Scientist: The target is a peptidase from Caudoviricetes, possibly just one domain of it.

Target sequence: MRKLEIESLEELEAIFREKTVDMTDNIREGIEEAMKNKKKTAILFEIFMDGMDTSFEISLASKEWITALENCLKHYGEWEMSDEAIDTYLLIKELKSKKL

Starting nanobody sequence: EVQLVESGGGLVQAGGSLRLSCAASGFTFRVLEMTWYRQAPGKEREWVAAITSGGRTNYADSVKGRFTISRDNSKNTVYLQMNSLKPEDTAVYYCNVTTDFIGGFHAEYWGQGTQVTVSS

Modelled complex:
């Protein structure tokens, strides 16, 4: 689970829209961790926002994991990151072969 | 701006009742579900009950028939009516609010918790 410090929800939205390697890695790794621990939800980020006393979490339900990993795979392909693309493809294959 | 305020906890004798409230405000994204969890000392946090924005409710087996989750017509306040309380219901009760977020993600917010103590 990655920890992010932000000033606003608008900043958080911009981080997600930027589609960086770091964000893509965090999404793939968070889903992989949830799969290994047999969870139904991947908790990907803990968000610390200015003006809040408590943090909140960004999560992804298991029904969304294949779609999210397919997006990761597309981005790794565009960036020519073959090792990460292979790792991502194998996760997708595992999810499609299981009773989820 | 985001606020999640729990109230209604306290000390009650076994067989008694309490009503918990969770008022949620200041959300930019649509609230999808509000959920109560509880945590007894030395135990893991346990799901108790949930209500969706459409009004569908679900309960843990341990509380079915004794607890009722509801929301008011203003839709960002949820209640947990707890009847026939037992000492094993003693815990800190947490409100959890789930909203949508971009790209199919969800945001989950946690309250600070309210103590419920059931004496025998």
């Amino acid at each position: 689970m990655r920890k992010l410090e932000i000033e606003s929800l608008e900043e958080l939205e911009a981080i997600f829209r930027e589609k960086t390697v770091d964000m893509t890695d965090n999404i793939r790794e968070g889903i992989e961790e949830a799969m290994k621990n047999k969870k139904k939800t991947a908790i990907l980020f803990e968000i610390f926002m200015d003006g809040m006393d408590t943090s909140f979490e960004i999560s992804l339900a298991s029904k969304e994991w294949i779609t999210a990993l397919e997006n990761c795979l597309k981005h790794y392909g565009e960036w020519e990151m073959s090792d990460e693309a292979i790792d991502t493809y194998l996760l997708i294959k595992e999810l499609k072969s299981k009773k989820l | 701006e985001v606020q999640l305020v729990e109230s209604g906890g306290g000390l009650v004798q076994a067989g008694g009742s309490l009503r918990l409230s969770c008022a949620a405000s200041g959300f930019t994204f649509r609230v999808l579900e509000m959920t109560w969890y509880r945590q007894a000392p030395g135990k893991e946090r346990e799901w108790v009950a949930a209500i969706t924005s459409g009004g569908r409710t679900n309960y843990a087996d341990s509380v079915k028939g004794r607890f009722t989750i509801s929301r008011d017509n203003s839709k960002n306040t949820v209640y947990l009516q707890m009847n026939s309380l037992k000492p094993e219901d003693t815990a800190v009760y947490y409100c959890n609010v789930t909203t949508d977020f971009i790209g199919g993600f969800h945001a989950e917010y946690w309250g600070q918790g309210t103590q419920v103590t059931v004496s025998s």

Colleague: The structures and binding effects here, however plausible, are all computed rather than measured.

Scientist: What does Glu108Gln do to the nanobody, numbering sequentially along each chain?

Colleague: Predicted affinity increases. The binder's Glu108, in CDR3, makes a backbone hydrogen bond with the target's Glu57 and another hydrogen bond to its Ser59, but it also puts a negative charge near that of Glu57. Glutamine keeps both bonds and is neutral, so relief of that repulsion is the likely benefit. This variant becomes the current lead.

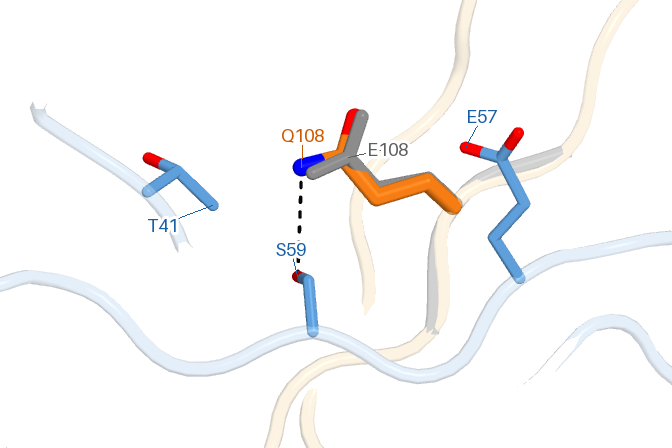
Glu108Gln is shown with the old side chain in gray, the new one in orange, and the target's Thr41, Glu57 and Ser59 in blue. Only one of the repeated predictions is pictured each time, with dashes for its possible hydrogen bonds; the text follows the consensus of the predictions, so the two can differ.

Scientist: And Phe101Met, on top of that?

Colleague: It scores far below the current lead. The binder's Phe101, also in CDR3, lies against the target's helical residues Leu12, Glu13 and Phe16, and strand residue Ile58. Methionine loses Glu13 while still reaching the others. A flexible chain probably cannot fill this space as a broad, flat ring does.

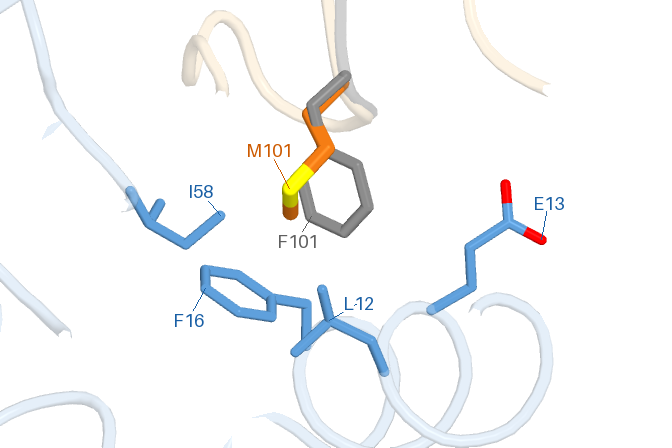
Phe101Met is shown with the target's Leu12, Glu13, Phe16 and Ile58.

Scientist: How about Gly104Gln together with Tyr109Gln?

Colleague: That pair is expected to hurt. In CDR3, Gln104 rests against the target's Leu60 and Glu64, which glycine only grazes. But where Tyr109 covers the target's Met52 and Phe56, Gln109 retains only Phe56. Hydrogen bonds from the binder's Gln108 to Ser59 and Trp110 to Glu57 also vanish, though its Thr28 picks up the target's Leu9. Losing the aromatic ring may loosen this edge, but the substitutions cannot be judged separately.

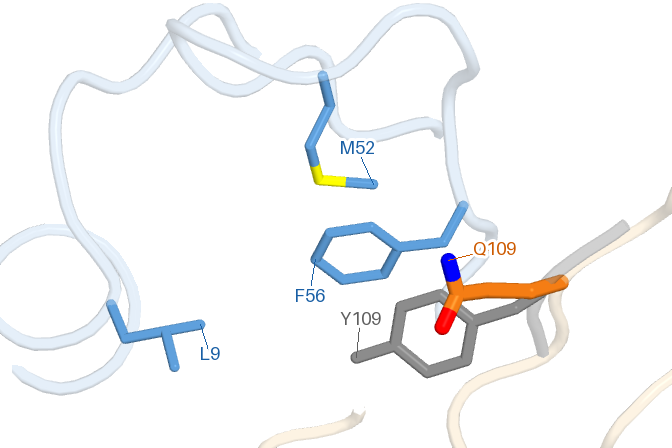
Tyr109Gln is shown with the target's Leu9, Met52 and Phe56.

Scientist: What happens with Ala107Leu?

Colleague: The predicted effect is positive. Alanine at this CDR3 position hardly reaches the target's Phe56, Glu57 and Ile58, whereas leucine settles against Phe56 and Ile58. The binder's Thr28 gains contact with the target's Leu9, while Phe101 gives up Ile58. The larger side chain probably buries hydrophobic strand surface that alanine leaves uncovered. The current lead now carries Gln108 and Leu107.

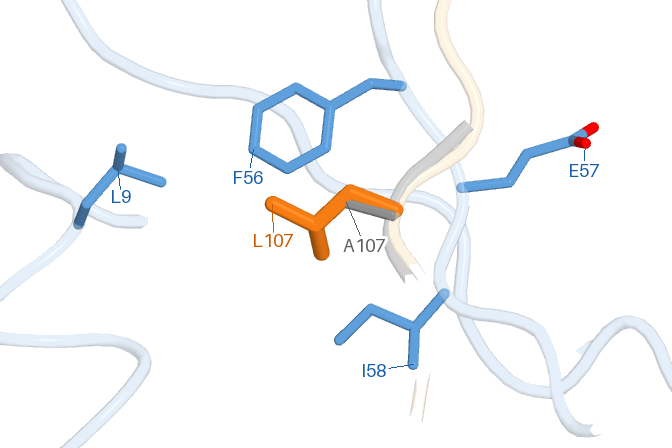
Ala107Leu is shown with the target's Leu9, Phe56, Glu57 and Ile58.

Scientist: What comes of combining Thr28Gly and Phe101Lys?

Colleague: This is expected to be a much weaker binder. In the current lead, Thr28 in CDR1 touches the target's Leu9, and Phe101 meets its Leu12, Glu13 and Phe16. The variant cannot be placed reliably, so its contacts are unknown. A charged lysine in a largely oily site is a plausible culprit, although losing the threonine could contribute.

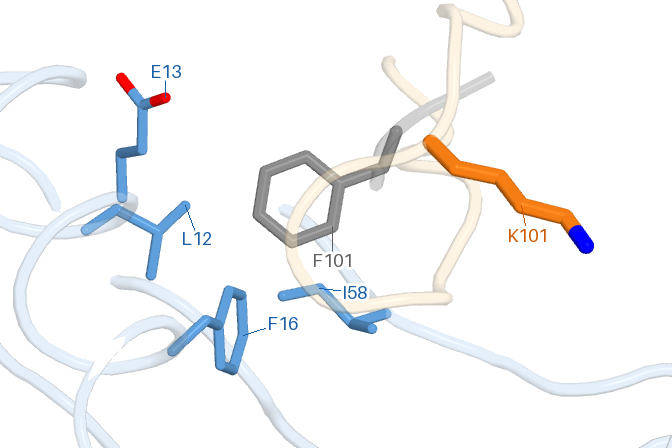
Phe101Lys is shown with the target's Leu12, Glu13, Phe16 and Ile58.

Scientist: And Gly104Ala by itself?

Colleague: Predicted affinity stays about the same. Glycine skims the target's Leu60 and Glu64, and alanine's methyl group makes firmer contact with Glu64, while the binder's Thr28 slips off Leu9. There seems to be room for a small side chain here, with no clear reward. The current lead keeps glycine.

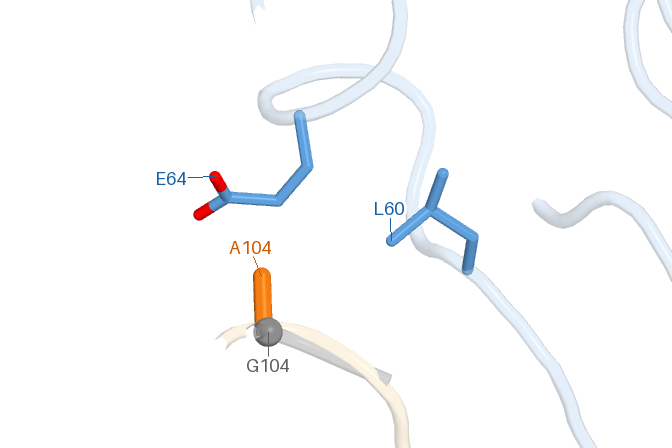
Gly104Ala is shown with the target's Leu60 and Glu64.

Scientist: Suppose the aromatics trade places, with Phe101Tyr and Tyr109Phe?

Colleague: Predicted affinity decreases. The binder shifts on the target, and Tyr101 finds no lasting contact where phenylalanine meets Leu12, Glu13 and Phe16. Residue 109 moves from the target's Met52 and Phe56 to its Leu9 and Ile58. The binder's Thr28 also loses Leu9, and its Ile102 loses Arg17. The site around residue 101 may have no place for a hydroxyl, but this trial does not isolate that.

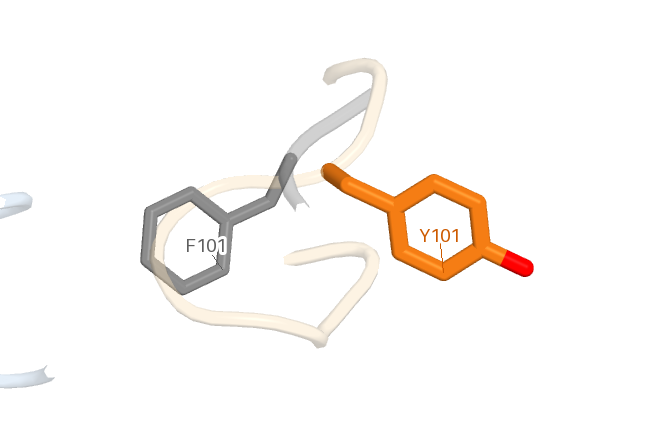
Phe101Tyr is shown with the old binder laid onto the new pose and no target residue close enough to draw.

Scientist: What about Gly104Asn with Phe105Ile?

Colleague: Together they are expected to hurt badly. The binder's Phe105, in CDR3, sits among the target's Phe16, Ile27, Leu44, Ile58 and Leu60, a hydrophobic pocket built from helices and strands. The variant adopts a different pose, with Ile105 against the target's Thr67 and Asn104 just brushing Glu64 and Thr67. A shorter, branched side chain may fail to anchor the loop in that pocket, though asparagine could also disturb the loop's shape.

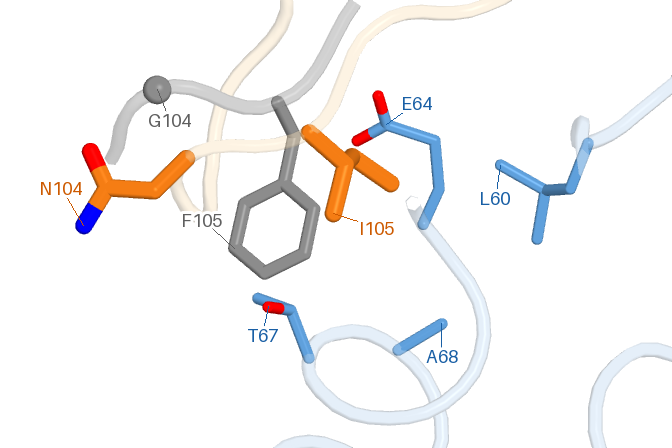
Phe105Ile and Gly104Asn are shown with the target's Leu60, Glu64, Thr67 and Ala68, the old binder laid onto the new pose.

Scientist: How do Phe105Leu and His106Thr fare?

Colleague: The variant scores below the current lead. Leu105 stays in the target's pocket, touching Phe16, Ile58 and Leu60, but falls short of Ile27 and Leu44. Next door in CDR3, Thr106 keeps histidine's backbone hydrogen bond with the target's Ser59 and adds another bond to it. The binder's Ile102 loses Arg17. My inference is that an underfilled pocket costs more than the extra bond returns.

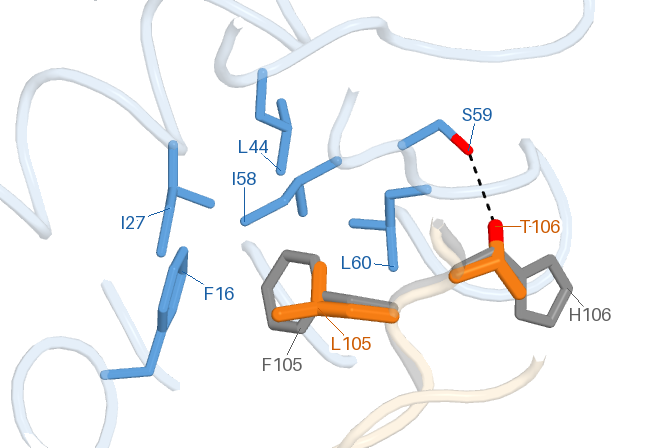
Phe105Leu and His106Thr are shown with the target's Phe16, Ile27, Leu44, Ile58, Ser59 and Leu60.

Scientist: What does Ile102Asn do?

Colleague: Its predicted effect is negative. Ile102, in CDR3, lies along the target helix at Glu13, Phe16 and Arg17. Asparagine keeps only a faint contact with Phe16, and the binder's Thr28 leaves Leu9. Glutamate and arginine have nonpolar stems beneath their charged tips, and isoleucine probably covers those and the neighboring ring better than a polar amide can.

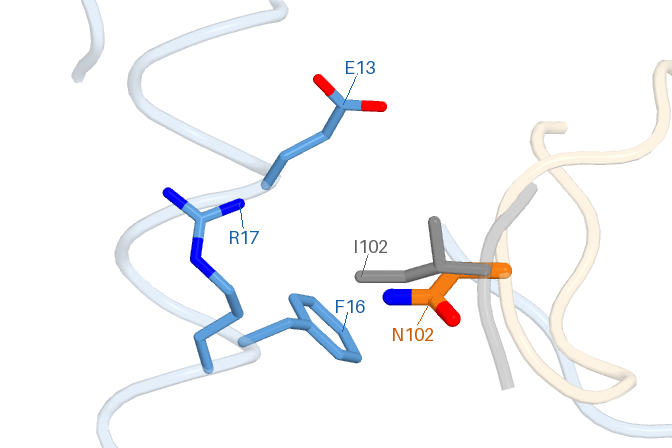
Ile102Asn is shown with the target's Glu13, Phe16 and Arg17.

Scientist: And Phe105Tyr alongside Tyr109Phe?

Colleague: That scores about level with the current lead, which stays as it is. Tyr105 holds the target's Phe16, Leu44, Ile58 and Leu60 but misses Ile27, and Phe109 keeps tyrosine's contacts with Met52 and Phe56. Elsewhere, the binder's Val2 gains Met52, Phe101 regains Ile58, and Trp110 forms a backbone hydrogen bond to the target's Thr54, while Thr28 loses Leu9. Both positions seem to accept either ring, at least in this combination. That also points toward Tyr101 as the trouble in the earlier aromatic swap.

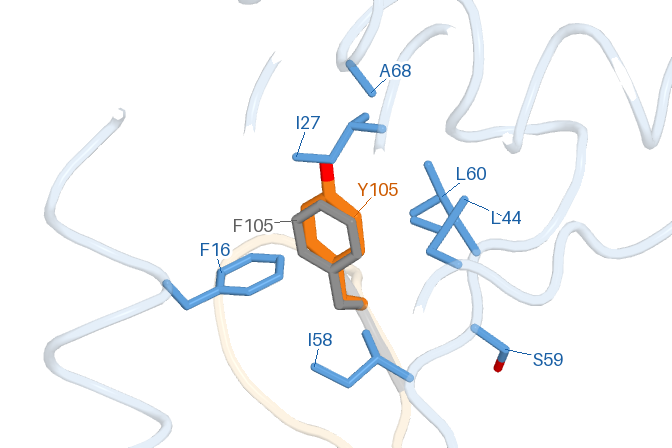
Phe105Tyr is shown with the target's Phe16, Ile27, Leu44, Ile58, Ser59, Leu60 and Ala68.

Scientist: What is the result for Gly104Met plus Phe105Asn?

Colleague: Predicted affinity decreases sharply. No trustworthy placement emerges, so I cannot describe new contacts. The pair removes the ring that fills the target's hydrophobic pocket and adds bulk where glycine passes Leu60 and Glu64. Asparagine is a poor chemical match for that pocket, which fits the other trials at binder position 105, but methionine's share is unknown.

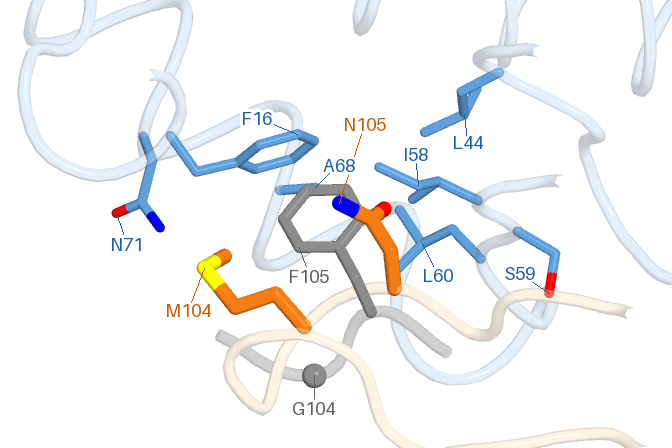
Phe105Asn and Gly104Met are laid onto the earlier design's pose, with the target's Phe16, Leu44, Ile58, Ser59, Leu60, Ala68 and Asn71.

Scientist: What about Gln108Leu?

Colleague: The predicted effect is roughly neutral. Leucine keeps the backbone hydrogen bond with the target's Glu57 and, like glutamine, rests against Glu57 and Ser59. The hydrogen bond to Ser59 goes, and the binder's Val2 gains the target's Met52. Since both uncharged residues do similarly, avoiding glutamate's charge probably matters more than bonding to Ser59. Glutamine stays.

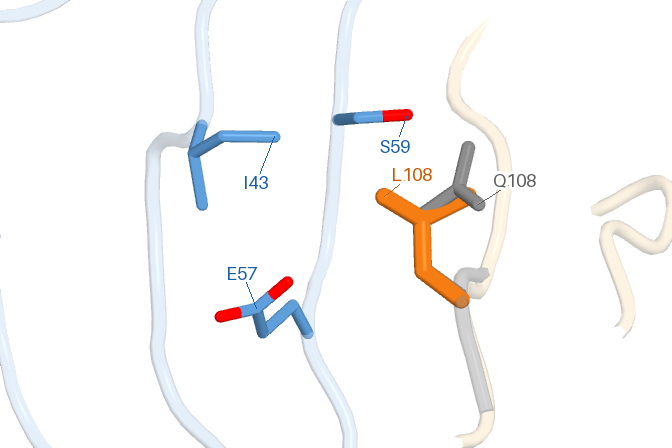
Gln108Leu is shown with the target's Ile43, Glu57 and Ser59.

Scientist: How does Ile102Thr with Leu107Trp turn out?

Colleague: It is expected to be a far weaker binder, and its position on the target is too uncertain to read contacts from. In the current lead, Ile102 covers the target's Glu13, Phe16 and Arg17, and Leu107 fits against its Phe56 and Ile58. Threonine offers less nonpolar surface, and tryptophan may be too large for the space leucine fills. Either or both could be responsible.

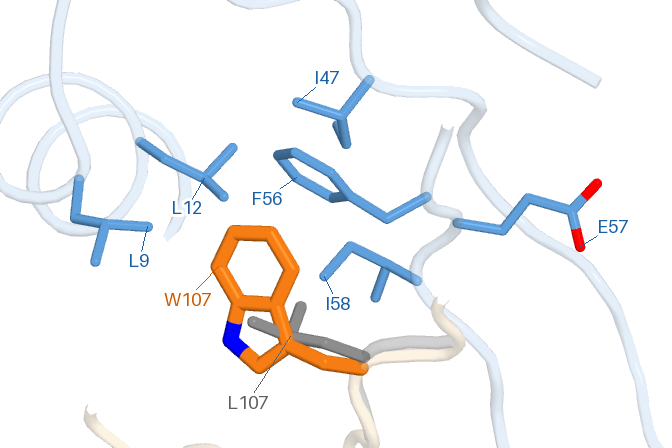
Leu107Trp is shown with the target's Leu9, Leu12, Ile47, Phe56, Glu57 and Ile58.

Scientist: And Phe101Leu alone?

Colleague: The predicted effect is strongly negative. Like methionine, leucine touches the target's Leu12, Phe16 and Ile58 but not Glu13. Other binder residues let go too: Thr28 of Leu9, Ile102 of Glu13, and Tyr109 of Met52. Being hydrophobic appears insufficient here, and phenylalanine's shape may help seat the rest of the interface.

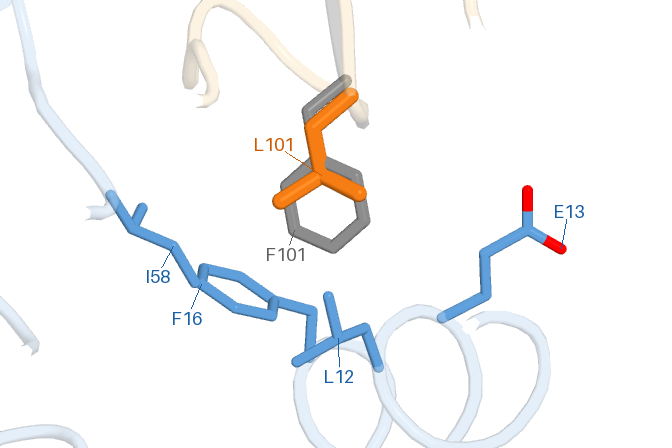
Phe101Leu is shown with the target's Leu12, Glu13, Phe16 and Ile58.

Scientist: What does Thr28Asn change?

Colleague: Predicted affinity is essentially unchanged. Asparagine touches the target's Leu9 just as threonine does. That contact also disappears in some variants that score level with the current lead, so it probably contributes little. Threonine is retained.

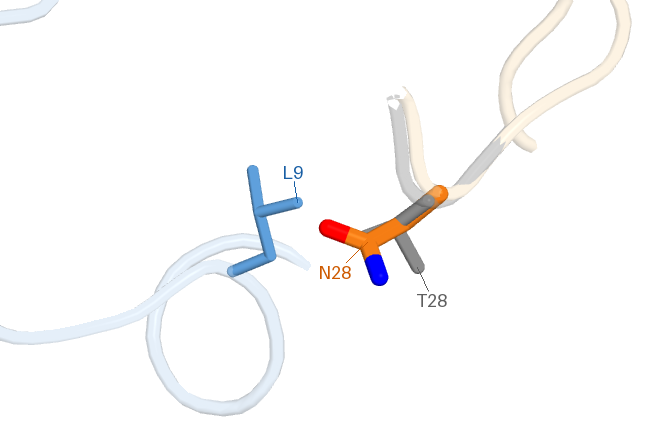
Thr28Asn is shown with the target's Leu9.

Scientist: What about Phe29Tyr together with His106Ser?

Colleague: That pair is expected to help. In CDR1, Phe29 leans on the target's Leu9 and Glu13, while Tyr29 keeps Leu9 and forms a hydrogen bond to Glu13, presumably through its hydroxyl. Ser106 preserves histidine's backbone bond with the target's Ser59. The new hydrogen bond is an appealing explanation, but neither substitution appears alone, so the credit cannot be assigned. Both join the current lead.

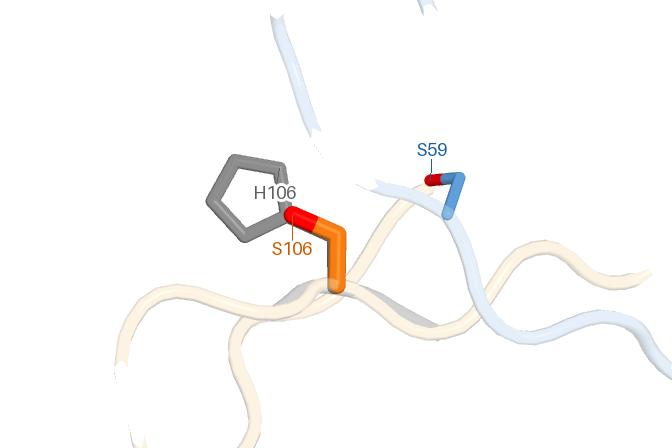
His106Ser is shown with the target's Ser59.

Scientist: Which design comes out best overall?

Colleague: The one carrying Phe29Tyr, His106Ser, Ala107Leu and Glu108Gln. It scores far above the starting nanobody, and its interface is modelled with confidence.

Final sequence: EVQLVESGGGLVQAGGSLRLSCAASGFTYRVLEMTWYRQAPGKEREWVAAITSGGRTNYADSVKGRFTISRDNSKNTVYLQMNSLKPEDTAVYYCNVTTDFIGGFSLQYWGQGTQVTVSS

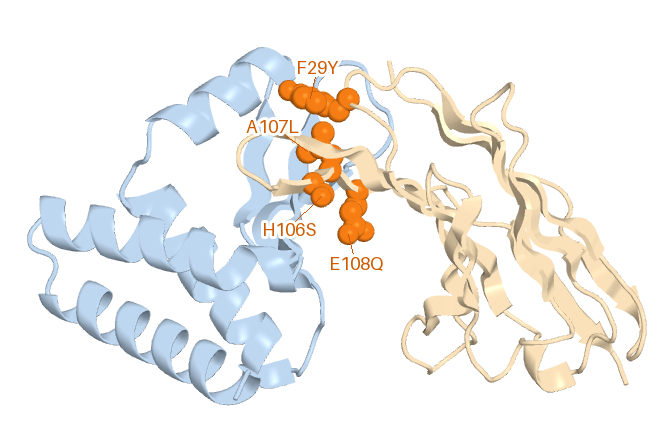
The whole final complex is shown with the target in pale blue, the binder in pale orange, and side chains that differ from the start as orange spheres.

Scientist: So what does this target want from a binder?

Colleague: The predictions favor a CDR3 that fills the hydrophobic surface between the target's helices and strands. At binder position 101 they favor phenylalanine, against the target's Leu12, Glu13 and Phe16. Position 105 suits an aromatic ring in the pocket formed by Phe16, Ile27, Leu44, Ile58 and Leu60. Isoleucine at 102 covers the helix, leucine at 107 meets Phe56 and Ile58, and an aromatic at 109 covers Met52 and Phe56.

They also favor keeping the backbone hydrogen bonds from binder positions 106 and 108 to the target's Ser59 and Glu57, with an uncharged side chain at 108. Tyrosine at 29, bonding to the target's Glu13, is favored in combination with serine at 106. Positions 28 and 104 tolerate modest changes.

The things to avoid, on these predictions, are a negative charge beside the target's Glu57, any of the tested replacements for the binder's Phe101, and a small polar residue at 102. Nonaromatic residues at 105 or 109 and tryptophan at 107 also look unfavorable, though that evidence comes only from paired substitutions.